Side-chain substitutions in a minibinder for an Mce-associated membrane protein

The starting design is a 65-residue minibinder that lays its helix and C-terminal tail against an Mce-associated membrane protein from Intrasporangiaceae, or possibly one domain of it. No binder here has been made or assayed, so structures and outcomes alike are computed.

Target sequence: MVSRYYRDSVQGLYDPAKTNPSFFEASSIGSALVDNVNALNAAKAQKARLTGETKLKSVQHVDTDLAKDLKASPPTVPVVTFLVCYDVTGVNVLDRSGKSIVPTSRKATGLRLLGVVNYEYPSPDGWRVAYVQPKADKC

Starting binder sequence: MKRYTESFKFMGLDIELEVEDDEETGEIRVRKMRYKFDDSDEWEEEEMDDNGFLLFLILWAFFPQ

Here is the predicted structure of the unmutated complex.
């Protein structure tokens, strides 16, 4: 799911004018889905688009909690947490004229904590990235 | 002309926009943004327009800080 989330998040902005927000629902839910949709809407408004691919340098399993109680307040769903080192060297953002707007000072790699949940557990097809938390630490 | 704050979350940030609404023309403009990590109390603030804000969202979504 982590690899699919990163692929879909970038691929969904290759041609923002043609991307339906529901495209992200295969790999994201909750705040991660809202974040993808907000990024899509910003790209639509700017007539900007992405090229390239984000590469995953490492995916470290941090925690697993399979507790499920949909009647709890708030509901408890299974969560698997990953610490992901991602590389954006190959990612570009182009404006409406096809000019790159990526700052030359951008960092090539970053570290993010991803929470992956499953509201349909134990179905293997129910896993979705629910939240993403940037970390200040280096990979 | 009215000024008000829009608040929302984005990619681990709390974001607040100061917006100007020109009721005569119906134009709504971003005037400035402040943001913080959701686990921090330290706000960063920057004057910007709509284009600057939308560009910030795109860059923050895909690139490390």
């Amino acid at each position: 799911m982590v690899s699919r989330y990163y692929r879909d998040s970038v691929q969904g902005l290759y041609d923002p004018a043609k991307t339906n927000p529901s495209f992200f629902e295969a790999s994201s839910i909750g705040s991660a889905l809202v974040d993808n949709v907000n990024a899509l809407n910003a790209a639509k408004a700017q007539k900007a688009r992405l090229t390239g691919e984000t590469k995953l340098k490492s995916v470290q399993h941090v925690d697993t909690d399979l507790a499920k109680d949909l009647k709890a307040s708030p509901p408890t769903v299974p969560v698997v947490t990953f610490l992901v080192c991602y590389d954006v060297t190959g990612v570009n953002v182009l404006d409406r004229s096809g000019k790159s707007i990526v700052p030359t000072s951008r960092k090539a790699t970053g570290l993010r904590l991803l929470g992956v949940v499953n509201y349909e557990y134990p179905s293997p097809d129910g896993w979705r990235v629910a939240y993403v938390q940037p970390k200040a630490d280096k990979c | 002309m009215k000024r008000y704050t829009e608040s929302f979350k984005f990619m681990g940030l709390d974001i607040e926009l100061e917006v100007e609404d020109d009721e005569e023309t119906g134009e709504i403009r971003v005037r400035k943004m402040r943001y913080k990590f959701d686990d921090s109390d330290e706000w960063e603030e920057e004057e910007m327009d709509d284009n600057g804000f939308l560009l910030f969202l795109i860059l923050w979504a895909f690139f490390p800080q």

The binder's L54, L57 and I58 gather around the target's A42, while its N51 hydrogen-bonds to target Q46. Binder F62, F63 and P64 occupy largely nonpolar patches, and the backbone at positions 60 and 61 bonds to target R112. To one side, binder F10 and M11 meet target D35.

The first variant combines L54F, A61V and P64A, and the predicted verdict is a large loss. No reliable pose emerges, so contacts cannot explain it. The binder's proline had touched the target's Y86, V88 and G110, and alanine may lack the bulk and rigidity to replace it, though either enlarged side chain could also be responsible.

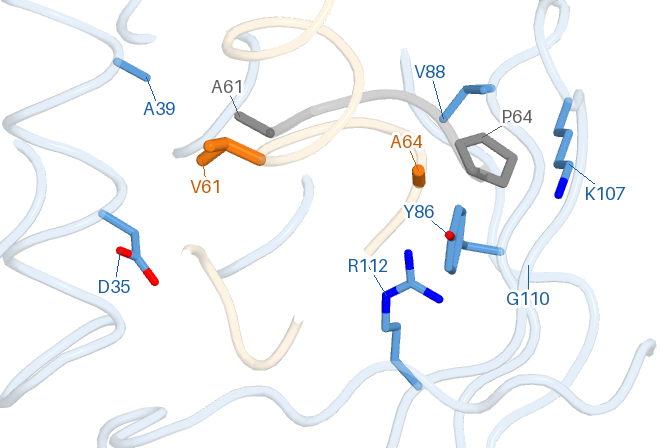
P64A and A61V near target D35, A39, Y86, V88 and R112, with old side chains gray, new ones orange and target residues blue. Dashes in these pictures mark polar contacts in a single prediction; the description keeps to bonds found in a majority of the models.

Given F10Q and M11L, the binder is predicted to bind far worse. Glutamine hydrogen-bonds to the target's D35 and N38, where phenylalanine had rested, and leucine loses methionine's reach to target V132. Exposed hydrogen bonds compete with water and may repay little of the lost packing.

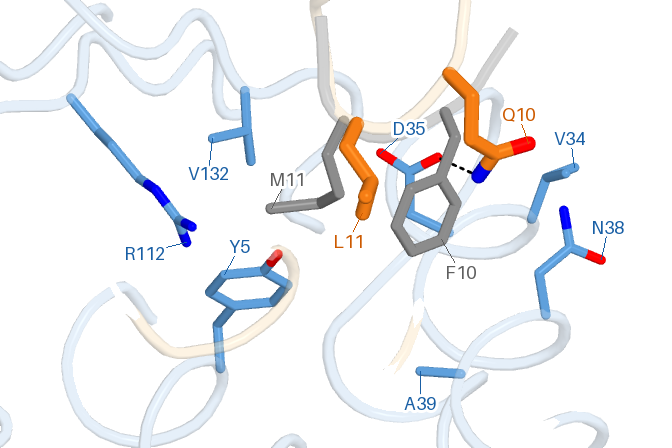
F10Q and M11L beside target D35, N38 and V132.

It would seem that D50N with G52E leaves predicted affinity about where it was. Neither helix position keeps steady contact with the target before or after, which probably explains the tolerance.

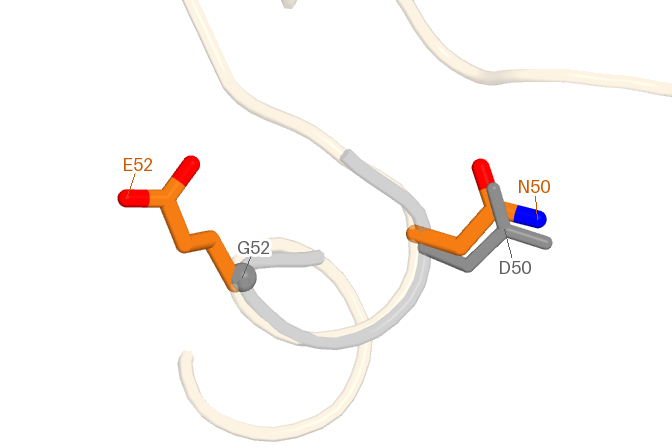
D50N and G52E, with no target residue near enough to draw.

With F8M and A61K, predicted binding improves. Methionine merely grazes the target's N38. Lysine keeps the backbone bond to target R112, extends along target D35, N36 and A39, and hydrogen-bonds to target Y5 and N36. A long, positively charged donor suits this polar site with its nearby acid, so it is the likelier contributor. Both substitutions are carried forward into the best design so far.

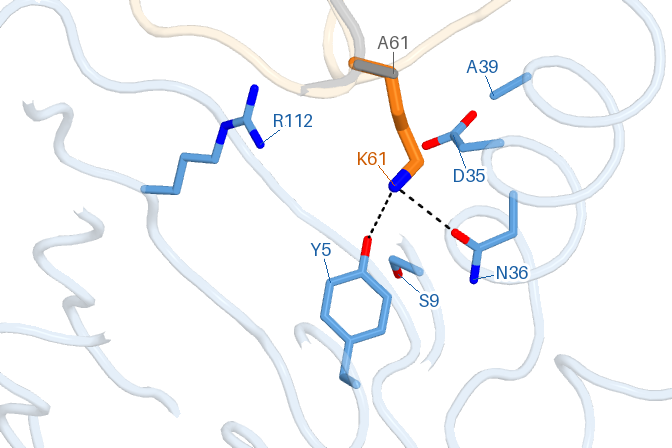
A61K among target Y5, S9, D35, N36, A39 and R112.

With M11A and L55Y in place, the modelled complex weakens. Alanine retains the backbone bond to the target's D35 but gives up side-chain contact with it and with target V132. Tyrosine adds target I101 to the contact leucine made with Q46. The lost packing may outweigh that addition, but the two effects are not separated.

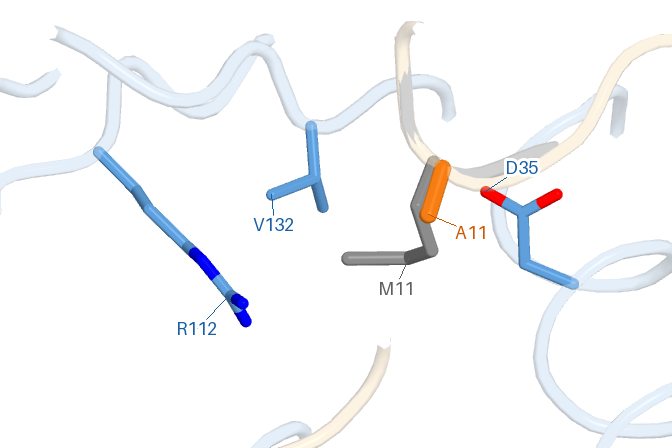
M11A beside target D35, R112 and V132.

For N51D with F62I, the computed verdict is a large loss. Aspartate still bonds to the target's Q46, but isoleucine touches only target L50, whereas phenylalanine also reached S9, V10 and L13. Binder F10 and M11 lose contacts too, including the backbone bond to target D35. The new charge, the smaller side chain or their combination could be the cause.

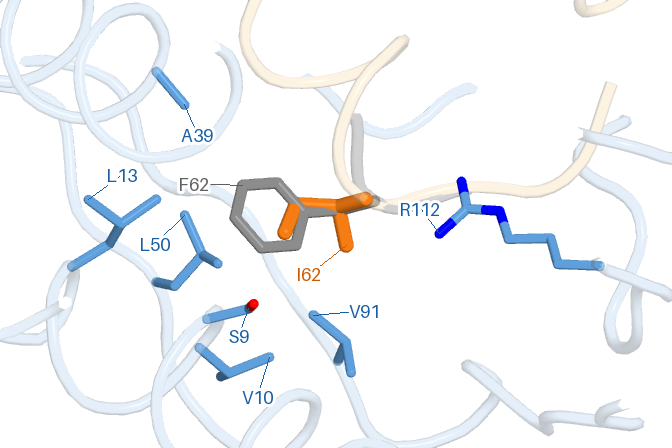
F62I near target S9, V10, L13 and L50.

If the binder receives M8L and D38Y, it is expected to bind much as before. Leucine, like methionine, only brushes the target's N38. Tyrosine lies against target Q133 and hydrogen-bonds to it, where aspartate hardly made contact, yet this brings no evident benefit.

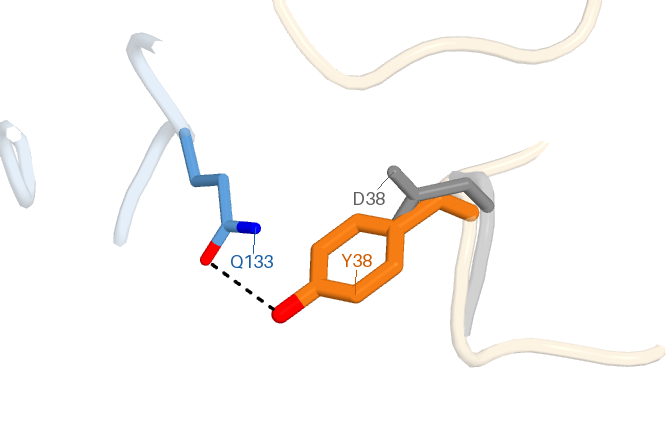
D38Y beside target Q133.

Together, L54R, L55Y and W60V appear to raise predicted affinity. Arginine keeps leucine's contacts with the target's A42 and Q46, adds A45 and hydrogen-bonds to Q46, its nonpolar stem and polar tip matching a helix face of alanines and glutamine. Tyrosine reaches target I101, and valine preserves the backbone bond to target R112 without tryptophan's bulk. Binder K61 also gains a bond to target S9. The credit is shared, and all three are carried forward as the best design so far.

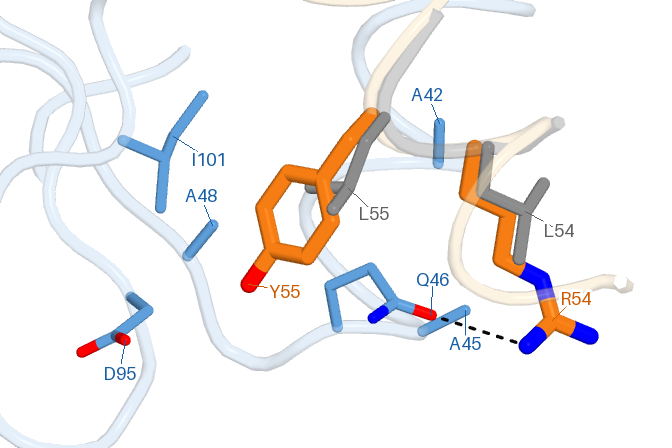
L54R and L55Y against target A42, A45, Q46 and I101.

With F37W, F62I and F63D, predicted binding weakens sharply. Tryptophan keeps phenylalanine's contact with the target's P134, and isoleucine meets target L50 and V91 while losing S9, V10 and L13. Binder F63 had nestled among target V88, V91, V93, V102 and R106, but aspartate only skims P103. The pose shifts, and binder N51 and R54 lose their bonds to target Q46. Putting a charge into a valine-lined pocket is the most plausible cause.

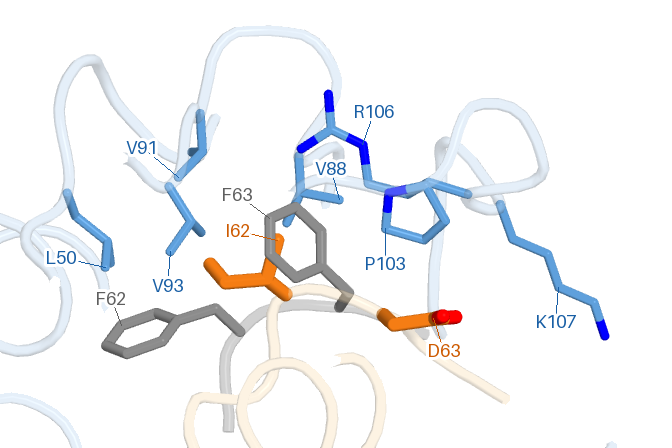
F62I and F63D near target L50, V88, V91, V93 and P103.

After M11A and F62I, the modelled complex is about as stable as before. Alanine again loses the target's V132, and isoleucine retains only target L50. Those contacts appear dispensable in this background, which suggests that the earlier losses involving these substitutions depended on the accompanying changes or the surrounding sequence.

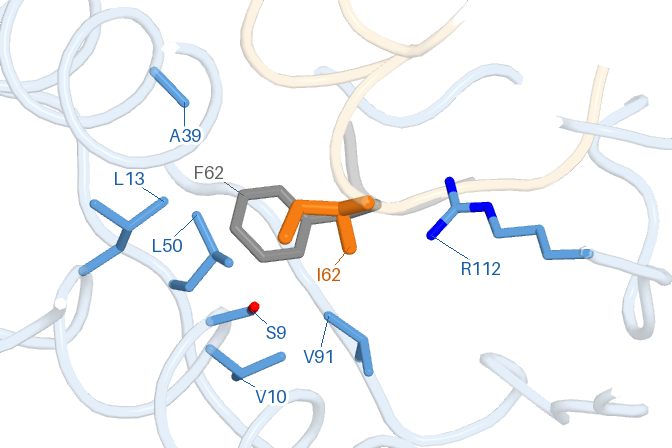
F62I beside target S9, V10, L13 and L50.

The combination of M11A, R54L and Y55L registers as a predicted loss. Alanine sheds its side-chain contacts as before, while leucine at 55 still reaches the target's Q46 and I101. Leucine at 54 forfeits target A45 and the hydrogen bond to Q46, and binder L57 and K61 lose target A42 and S9, respectively. Since M11A has just been tolerated, removing the arginine is the leading suspect.

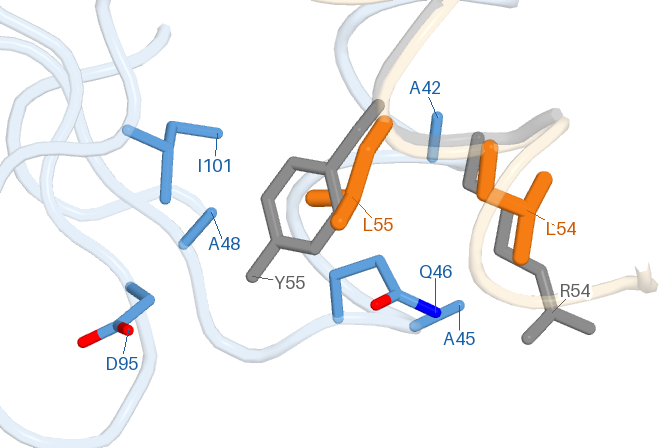
R54L and Y55L near target A42, A45, Q46 and I101.

A binder carrying F10H and R54L is predicted to bind worse. Histidine preserves phenylalanine's contacts with the target's D35 and N38 and adds a hydrogen bond to N38. Leucine again lacks arginine's contact with target A45 and bond to Q46, which may account for the decline, although a cost from histidine cannot be excluded.

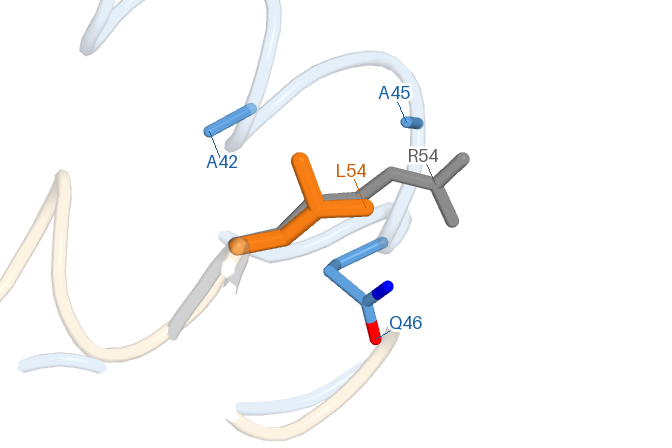
R54L against target A42, A45 and Q46.

It would seem that R54N, K61E and Q65E leave predicted affinity far lower. The variant finds no dependable pose, so any explanation rests on the old contacts. Glutamate at 61 would bring a negative charge beside the target's D35 and could not donate lysine's hydrogen bonds, while asparagine is much shorter than arginine. Binder Q65 had bonded to target K107 through its backbone alone.

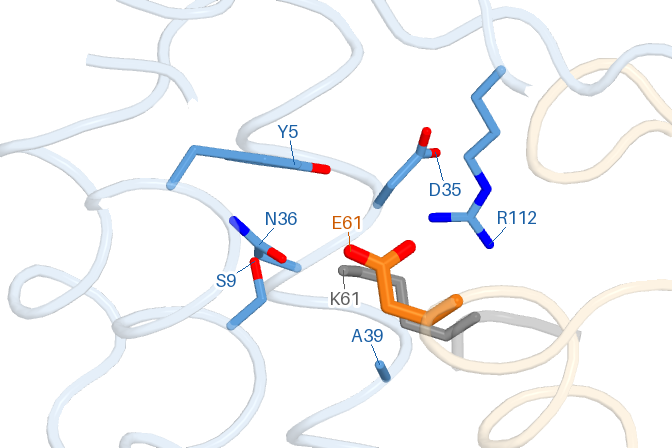
K61E with target Y5, S9, D35, N36 and R112.

With F37L and F62I, predicted binding holds roughly steady. Leucine takes over phenylalanine's contact with the target's P134, and isoleucine exchanges target S9, V10 and L13 for V91 while keeping L50. A smaller hydrophobic side chain apparently suffices at both positions here.

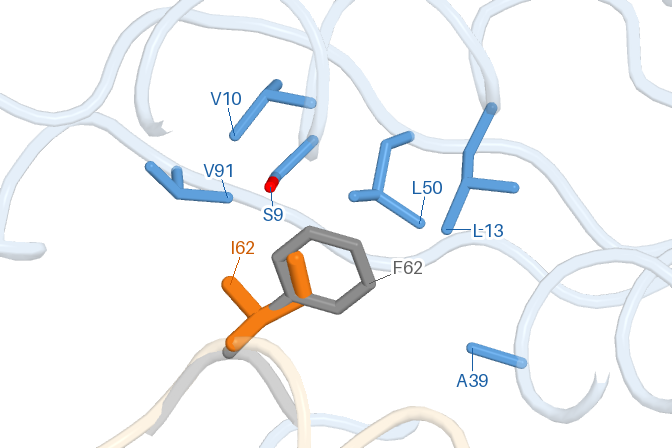
F62I near target S9, V10, L13, L50 and V91.

Under K9R, F37L and Y55F, the modelled complex weakens greatly, and no trustworthy pose remains. Binder K9 had only grazed the target's D35, F37L was tolerated in the previous variant, and phenylalanine keeps the ring of the tyrosine that lay against target Q46 and I101. The contacts do not explain so large an effect.

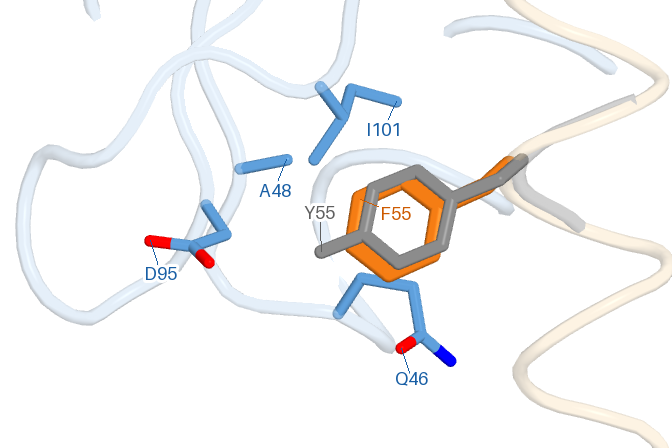
Y55F near target Q46, A48, D95 and I101.

For M11A with R54L, the predicted verdict is a loss. Contact with the target's V132 and A45 disappears, as does the bond from position 54 to target Q46, and a new salt bridge between binder D39 and target K135 does not compensate. The decline occurs even with binder Y55 retained, which again points toward the missing arginine.

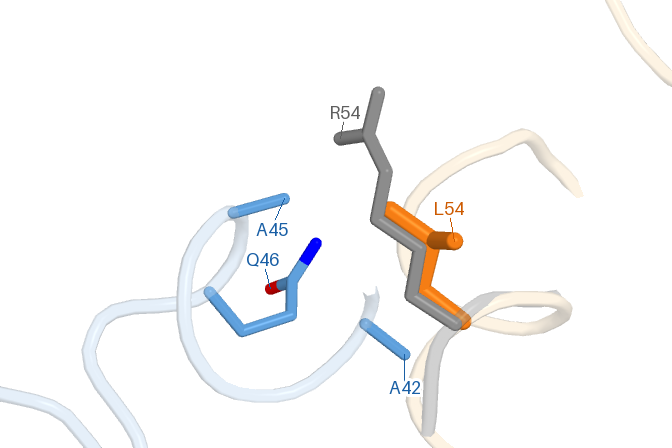
R54L beside target A42, A45 and Q46.

Given K9Q, R54D and K61I, the binder is expected to bind far worse. Glutamine loses lysine's faint contact with the target's D35, and aspartate stays by target A42 and Q46 but misses A45. The binder adopts a different pose, with isoleucine against target V93, I101 and P103. Unable to donate side-chain hydrogen bonds, it may have no way to hold the polar site that K61 occupied.

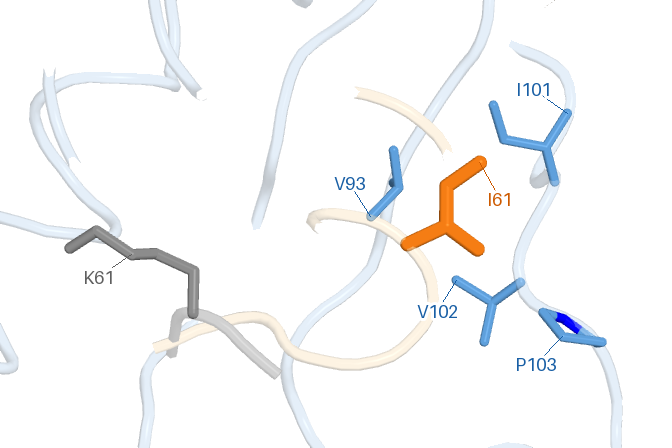
K61I near target V93, I101, V102 and P103, with the old binder laid onto the new pose.

The best design overall carries F8M, L54R, L55Y, W60V and A61K. It has a confidently modelled interface and is predicted to bind far better than the starting design.

Final binder sequence: MKRYTESMKFMGLDIELEVEDDEETGEIRVRKMRYKFDDSDEWEEEEMDDNGFRYFLILVKFFPQ

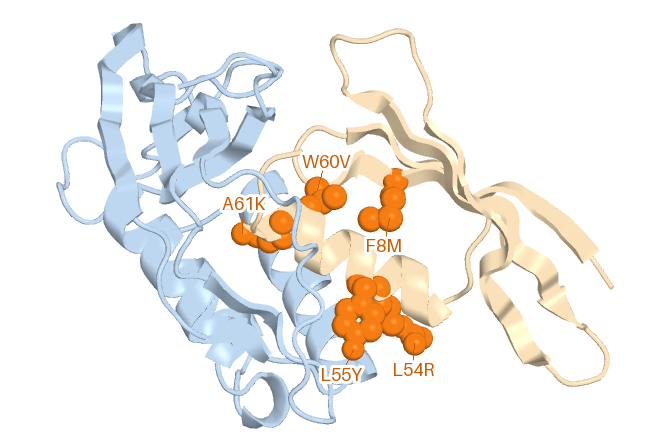
The final complex, with the target pale blue, the binder pale orange and side chains that differ from the start as orange spheres.

For this target, the predictions favor a hydrophobic helix and tail supported by two long, basic side chains: lysine at binder position 61, reaching target Y5, S9 and N36, and arginine at 54, lying along target A42, A45 and Q46. Every variant replacing either fares worse, though always alongside other substitutions. The nonpolar surface appears to want binder I58 and L59 near target V93 and I101, phenylalanine at 63 among the valines, and proline at 64 against target Y86. Binder F10 and N51 are also best retained, on less direct evidence.

Binder positions 37 and 62 can accept smaller hydrophobic residues, and 11 can accept alanine, although the results at 11 and 62 depend on context. Tyrosine at 55 and valine at 60 belong to the favored combination without an established individual benefit. The predictions argue against acidic residues at 54, 61 and 63, and against counting on extra peripheral hydrogen bonds to strengthen binding.